Designing a nanobody against a Thermococcus MIP18 family-like domain

The target is a MIP18 family-like domain-containing protein from Thermococcus, possibly just one domain of it. The site spans its N-terminal helix, the edge of a β-strand and nearby loops. All structures and outcomes here come from model predictions, not experiments.

Target sequence: MNAEEIYDRLRRVNEPITEMDIVSLGLVERVTVDEDGVKIYLRLAEGIRHPFQNALSWPVRWRIVRDVVKALDDVPKLEILEARNLTRYYPEED

Starting nanobody: QVQLQESGGGLVQAGSSLRLACAATGSNFEPLNMGWYRQAPGKQRGMVAIIFSNGKTDYADSVKGRFTISRDNAKNTVYLQMNSLKPEDTATYYCHALILLKGELVAEPQDYWGQGTQVTVSS

Predicted structure:
Amino acid sequence: MNAEEIYDRLRRVNEPITEMDIVSLGLVERVTVDEDGVKIYLRLAEGIRHPFQNALSWPVRWRIVRDVVKALDDVPKLEILEARNLTRYYPEED
Amino acid sequence: QVQLQESGGGLVQAGSSLRLACAATGSNFEPLNMGWYRQAPGKQRGMVAIIFSNGKTDYADSVKGRFTISRDNAKNTVYLQMNSLKPEDTATYYCHALILLKGELVAEPQDYWGQGTQVTVSS
């Protein structure tokens, strides 16, 4: 899958409070695809866009991350990161 | 390249209405959301209204019930109907669009801003 196709698939993932997809909400900062795998950069803690005014709570972030992993369960080398500070959401630890 | 063109600002008396328009033009694109922000002198730019790709909307508390955002998808244009205008609504109003730039190796949204249109509400 290319970056465009992965980005479109992320429309299946909702933010649980608003029940809107994370793509329309601007919570997906970037998708990259290269030989090292797929990286999803989420904008959940810094550089927040409206309607959000504060970093999303950790329970909300983990629910989004879980649902992204499920939506991309056919991607063999998936990494999910916070966009501005690069904290890794997935994989957690071995 | 995407460009945003605003129109409809002006000077009006309190209690009047104005309708702002913002047309997005350029290559084939799909806005993730579009909206209006405003900035008065000495203040930070703040959200006024946003419309999302699924049609849902959000408003600043100060304009709820008075302002209505709407979209014409065929024209890639959003409108802001501003009713019951107050002197505190005086500001430069900026159109904003969040637009996905798609590529094979990288896909990322970009923020686009209009140049702003002045709305002045006199007592």

Numbering runs sequentially along each chain rather than following an antibody scheme. Substitutions are always in the binder, and each variant is compared with the baseline, the best design so far.

Carrying L32Y+F52L, the complex appears far less stable than the starting baseline. In that design, CDR1's L32 rests on target V23, and CDR2's F52 covers target M20, L25 and P51. The variant cannot be placed reliably, so neither substitution can be singled out.

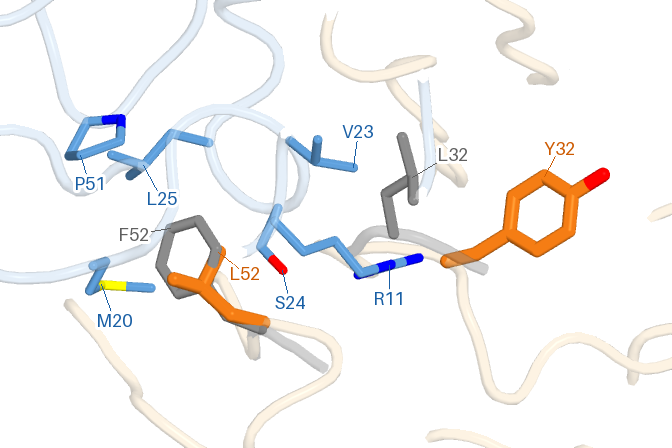
L32Y+F52L laid onto the earlier pose near target M20, V23, L25 and P51, with old side chains gray, new ones orange and target residues blue. Throughout, dashed lines are the polar contacts of just the one model drawn; a bond that most other predictions lack is treated as absent in the text.

Following L100I+L105M, predicted binding drops sharply. In CDR3, L100 lies against target Y7, while L105 makes a backbone hydrogen bond with target V33. Both substitutions stay hydrophobic, yet no convincing complex emerges, which suggests that shape matters at one or both positions.

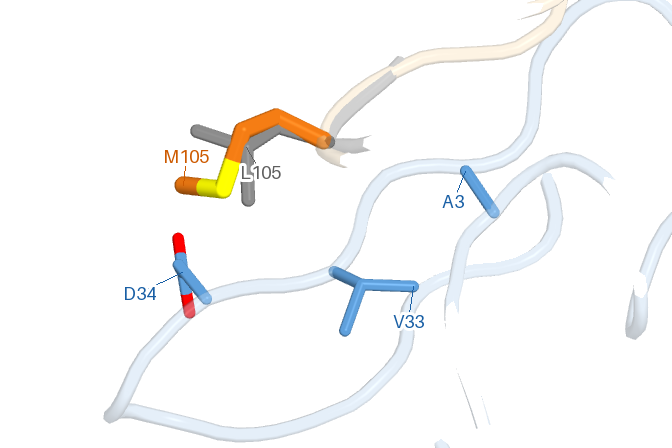
L105M beside target A3, V33 and D34.

With A107V+P109W in CDR3, predicted binding improves, and the pair enters the baseline. V107 keeps alanine's contacts with target A3 and Y7 and its backbone bond to V31, and adds E4. Where proline touched target Y7 and E29, W109 lies against G26, E29 and R43 and hydrogen-bonds to the backbones of G26, V28 and E29.

Valine suits strands, and replacing proline frees a backbone NH, so better pairing with the target's strand is plausible. The pair shares the credit, and the gain comes despite lost contacts at binder L32, M47 and L98.

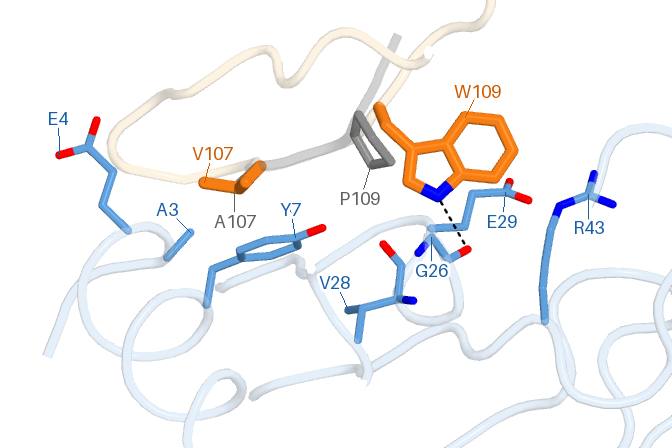
A107V+P109W with target A3, Y7, G26, V28, E29 and R43.

F52N comes out as a possible affinity loss. Asparagine only grazes target M20, where phenylalanine covered M20, L25 and P51, and binder S53 loses its hydrogen bond to target S24. A small polar group is probably a poor cover for this greasy patch.

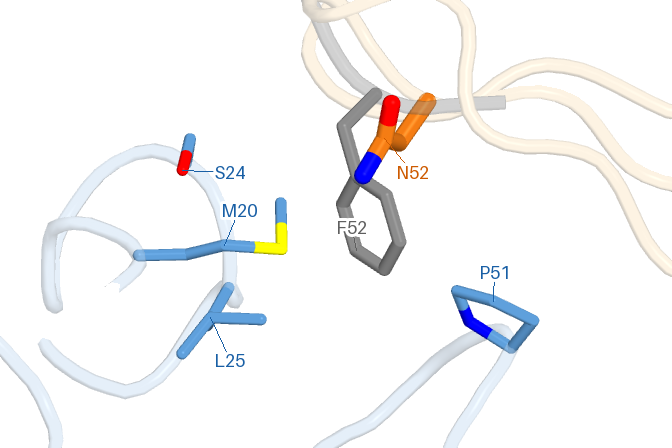
F52N near target M20, S24, L25 and P51.

If L98N+V107L were made, binding would probably be weaker. CDR3's residue 98 goes from brushing target G26 to contacting R49. L107 keeps its backbone bond but trades side-chain contact with target E4 for V31. Binder K102 also leaves target E4, and W109 loses its bond to G26. Leucine may displace the loop, though it is not tested alone.

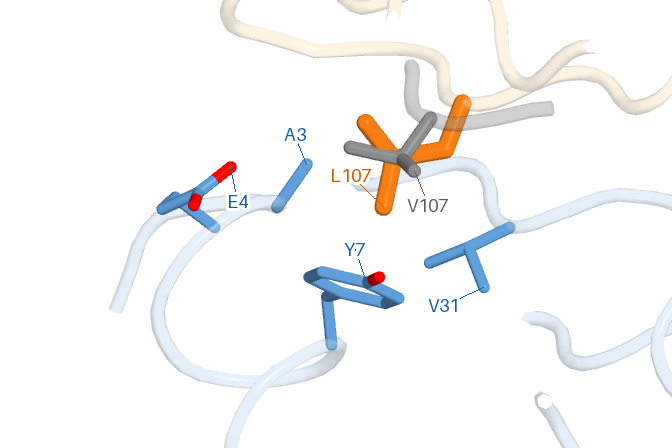
V107L among target A3, E4, Y7 and V31.

Following F52L alone, the complex shows about the same predicted binding, and the baseline stays. Leucine retains target M20 and exchanges L25 and P51 for the target's own F52. Hydrophobic character seems to matter here more than a ring. This casts suspicion on L32Y in the first variant, although the baseline has since changed.

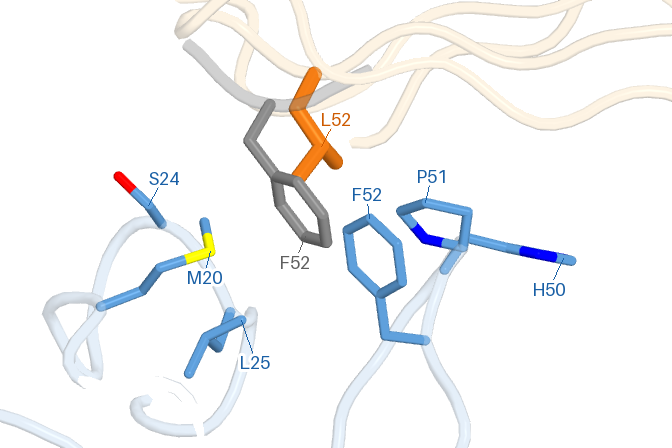
F52L near target M20, L25, P51 and F52.

Carrying L105I, the complex appears as stable as the baseline, which is kept. Both residues make the same backbone hydrogen bond with target V33, an interaction that need not depend on how the side chain branches.

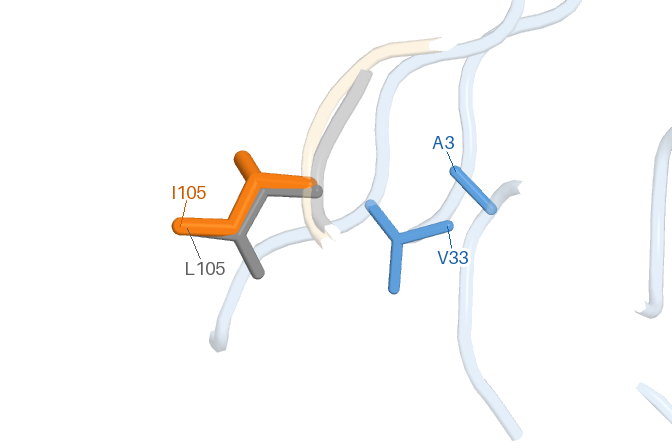
L105I beside target A3 and V33.

Following N33F+V107L, predicted binding is greatly reduced. CDR1's N33 donates a hydrogen bond to the backbone of target S24, which phenylalanine cannot do, and the ring meets target R49 instead. L107 again comes with weakened contacts at binder K102 and W109. New contacts at binder E30, L32 and L98 do not compensate. The drop exceeds that of L98N+V107L, hinting that N33F carries its own cost.

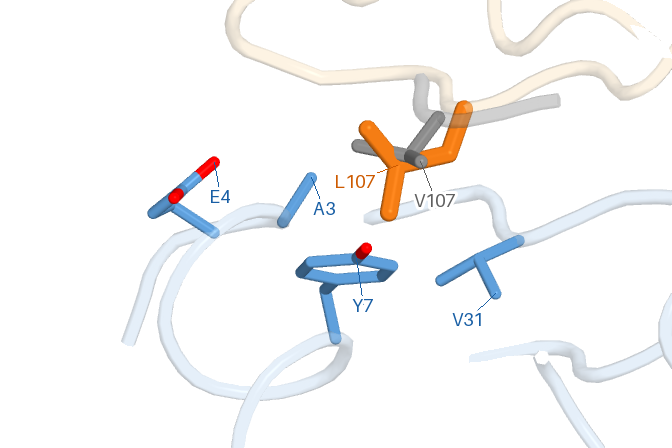
V107L with target A3, E4, Y7 and V31.

With K102T in CDR3, predicted binding holds, and the baseline is unchanged. Lysine lies against target E4 but close to the like charge of R11. Threonine keeps the E4 contact, adds a hydrogen bond to it and removes that charge. Less repulsion may be offset by less attraction to E4.

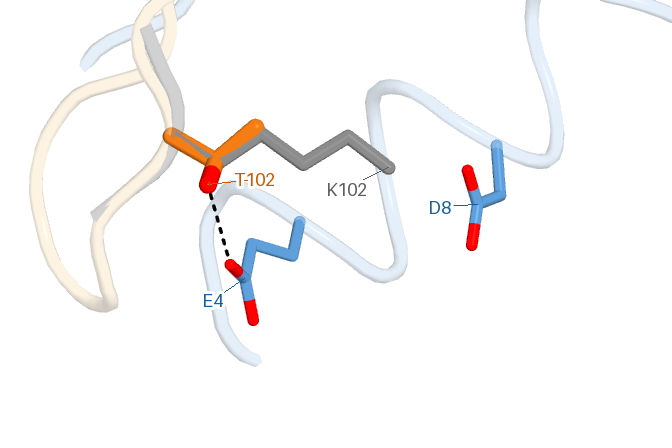
K102T near target E4 and D8.

N54Y+V106Y registers as a possible large affinity loss. CDR2's N54 only skims target M20, while CDR3's V106 sits against target R30 and T32. The model finds no dependable placement for the variant. Either ring could be too bulky, but their effects cannot be separated.

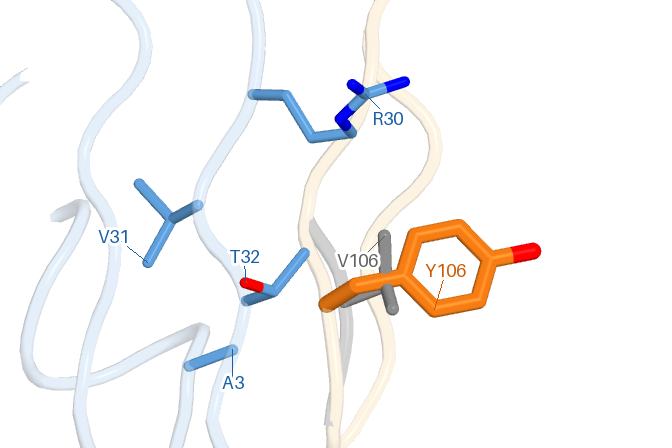
V106Y beside target R30, V31 and T32.

If I50S+F52L were made in CDR2, binding would probably improve, and both join the baseline. Serine still touches target P51, and L52 again meets target M20 and F52. Binder K56 and D58 now reach target F52 too, although S53 loses its bond to S24. Since F52L alone was neutral, I50S appears to make the difference, at least alongside leucine. The smaller residue may let the target's loop settle closer.

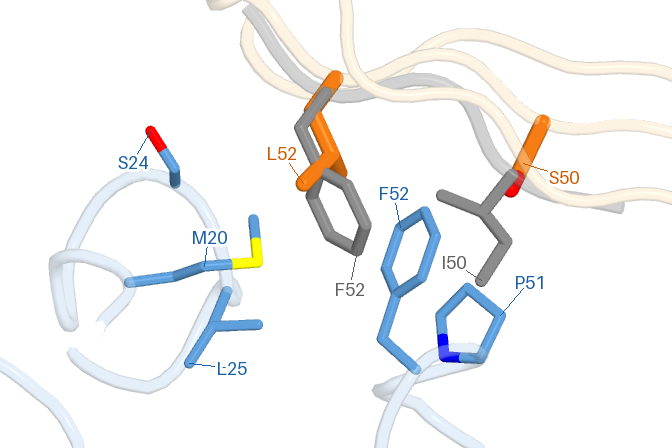
I50S+F52L near target M20, P51 and F52.

Following E108R+W109Y, the complex shows severely impaired predicted binding and has no trustworthy pose. CDR3's E108 lies against target R30, so arginine would bring two positive charges together. Tyrosine also lacks the broad indole with which W109 spans target G26, E29 and R43. Either could be responsible.

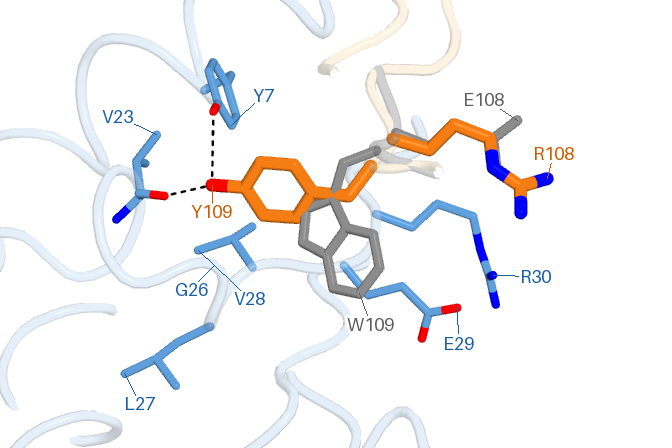
E108R+W109Y near target G26, V28, E29 and R30.

Carrying E30F in CDR1, the complex appears much less stable than the baseline. Glutamate forms a salt bridge with target R11, whereas phenylalanine hardly reaches it. Binder K56 also loses contact with target F52. The charge pair looks like an important anchor.

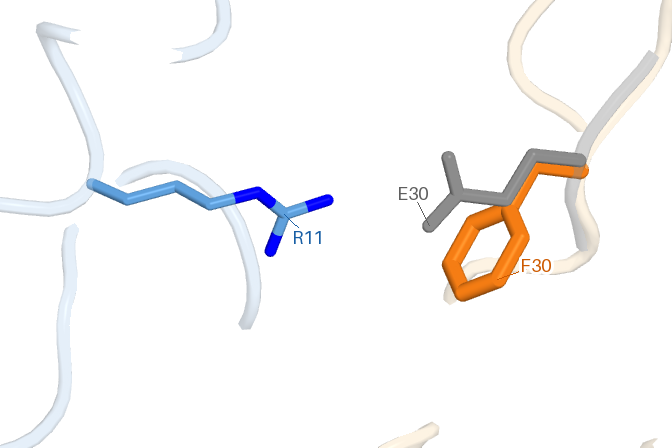
E30F beside target R11.

Following G103S in CDR3, predicted binding is reduced. Both residues make only glancing contact with target A3 and E4, and binder S53 even regains its bond to S24, so the contacts do not explain the loss. The loop may need a backbone conformation that favors glycine.

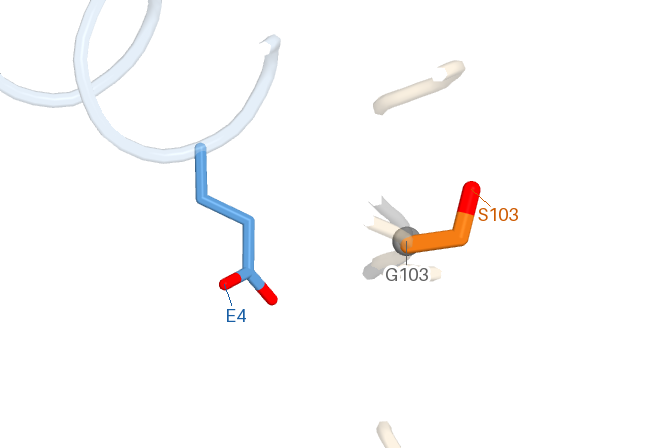
G103S beside target E4.

With N54W, predicted binding worsens greatly. Tryptophan lies against target M20, S24 and L25, where asparagine only grazed M20, but binder K56 loses target F52. The ring may gain its contacts by pushing CDR2 out of position, so more contact need not mean a better fit.

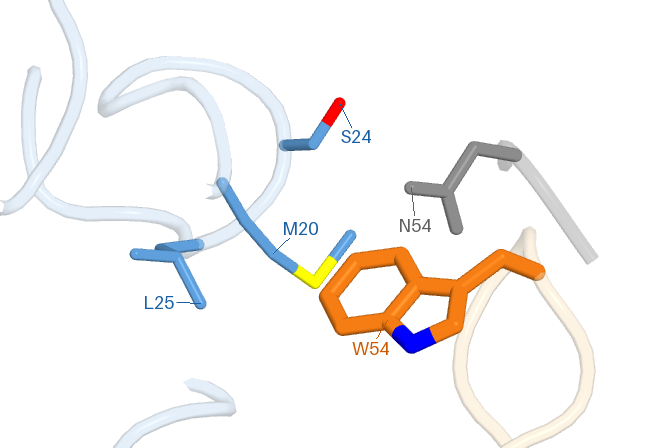
N54W against target M20, S24 and L25.

L100M+E108P is flagged as a possible large affinity loss. It alters the binder's contacts with target Y7 and R30 together, and no reliable complex is found. Proline removes the acid beside R30 and could distort the paired strand, though methionine may also contribute.

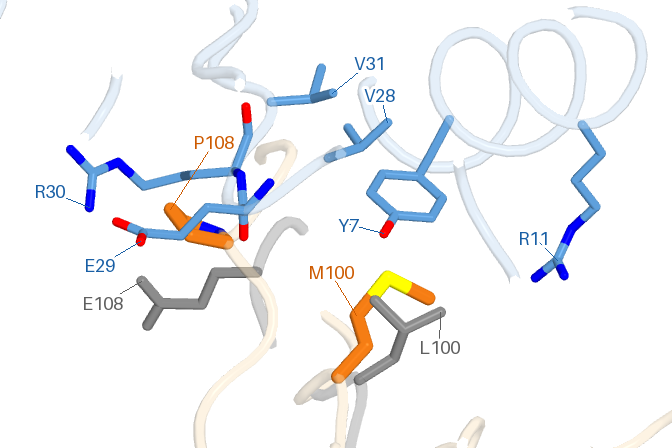
L100M+E108P laid onto the earlier pose near target Y7, E29, R30 and V31.

If L100H were made, binding would probably be badly compromised. Leucine's contact with target Y7 is entrusted to a flatter, more polar ring, and the model cannot place the binder with confidence. This single substitution shows that position 100 is sensitive, consistent with both pairs that changed it.

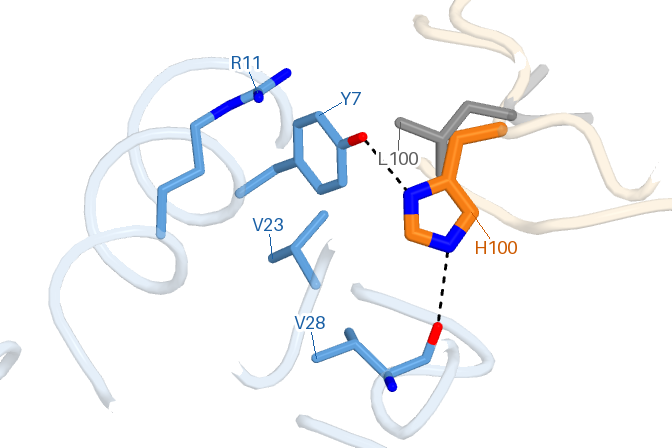
L100H near target Y7, R11, V23 and V28.

Following N54T, the complex shows improved predicted binding, and this becomes the baseline. Threonine touches target M20 lightly, as asparagine did, and also brushes S24. That hardly explains the gain, though a compact residue may fit where the aromatic ones seemed too large.

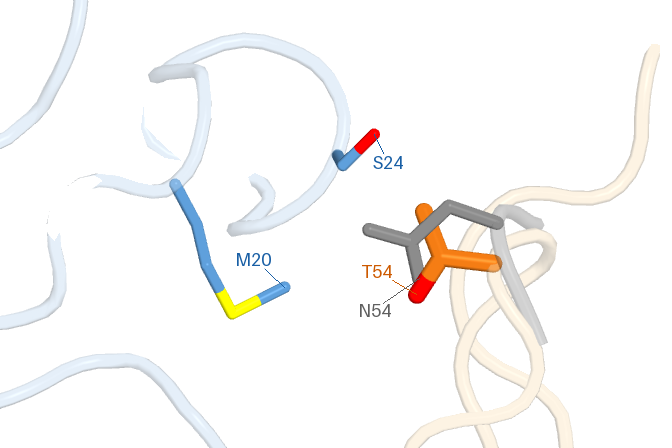
N54T near target M20 and S24.

The best design overall carries I50S+F52L+N54T+A107V+P109W and is predicted to bind far better than the start, with a confidently modelled interface.

Final nanobody: QVQLQESGGGLVQAGSSLRLACAATGSNFEPLNMGWYRQAPGKQRGMVASILSTGKTDYADSVKGRFTISRDNAKNTVYLQMNSLKPEDTATYYCHALILLKGELVVEWQDYWGQGTQVTVSS

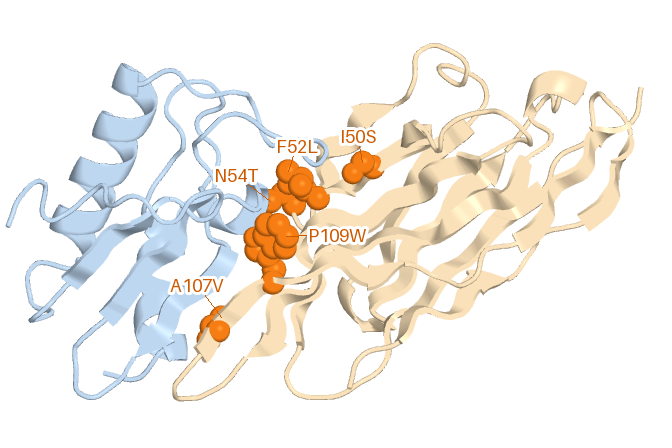
The final complex, with the target pale blue, the binder pale orange and side chains that differ from the start as orange spheres.

The predictions favor a CDR3 that pairs with the target's strand, with binder residues 105, 107 and 109 bonding to the backbones of target V33, V31 and E29. They favor valine at 107 together with tryptophan at 109, leucine at 100 against target Y7, and glycine at 103. Position 105 accepts leucine or isoleucine, and 102 lysine or threonine. The best design also keeps acids facing the target's arginines, E30 at R11 and E108 at R30, with the firmer evidence for E30.

In CDR2, the predictions favor a small serine at 50 against target P51, a hydrophobic residue at 52 over target M20, and a compact threonine at 54. They argue against asparagine at 52, bulky rings at 54, phenylalanine at 30, histidine at 100 and serine at 103. Aromatics at 32, 33 and 106, leucine at 107, and arginine or proline at 108 also look risky, though each is tested only as part of a pair.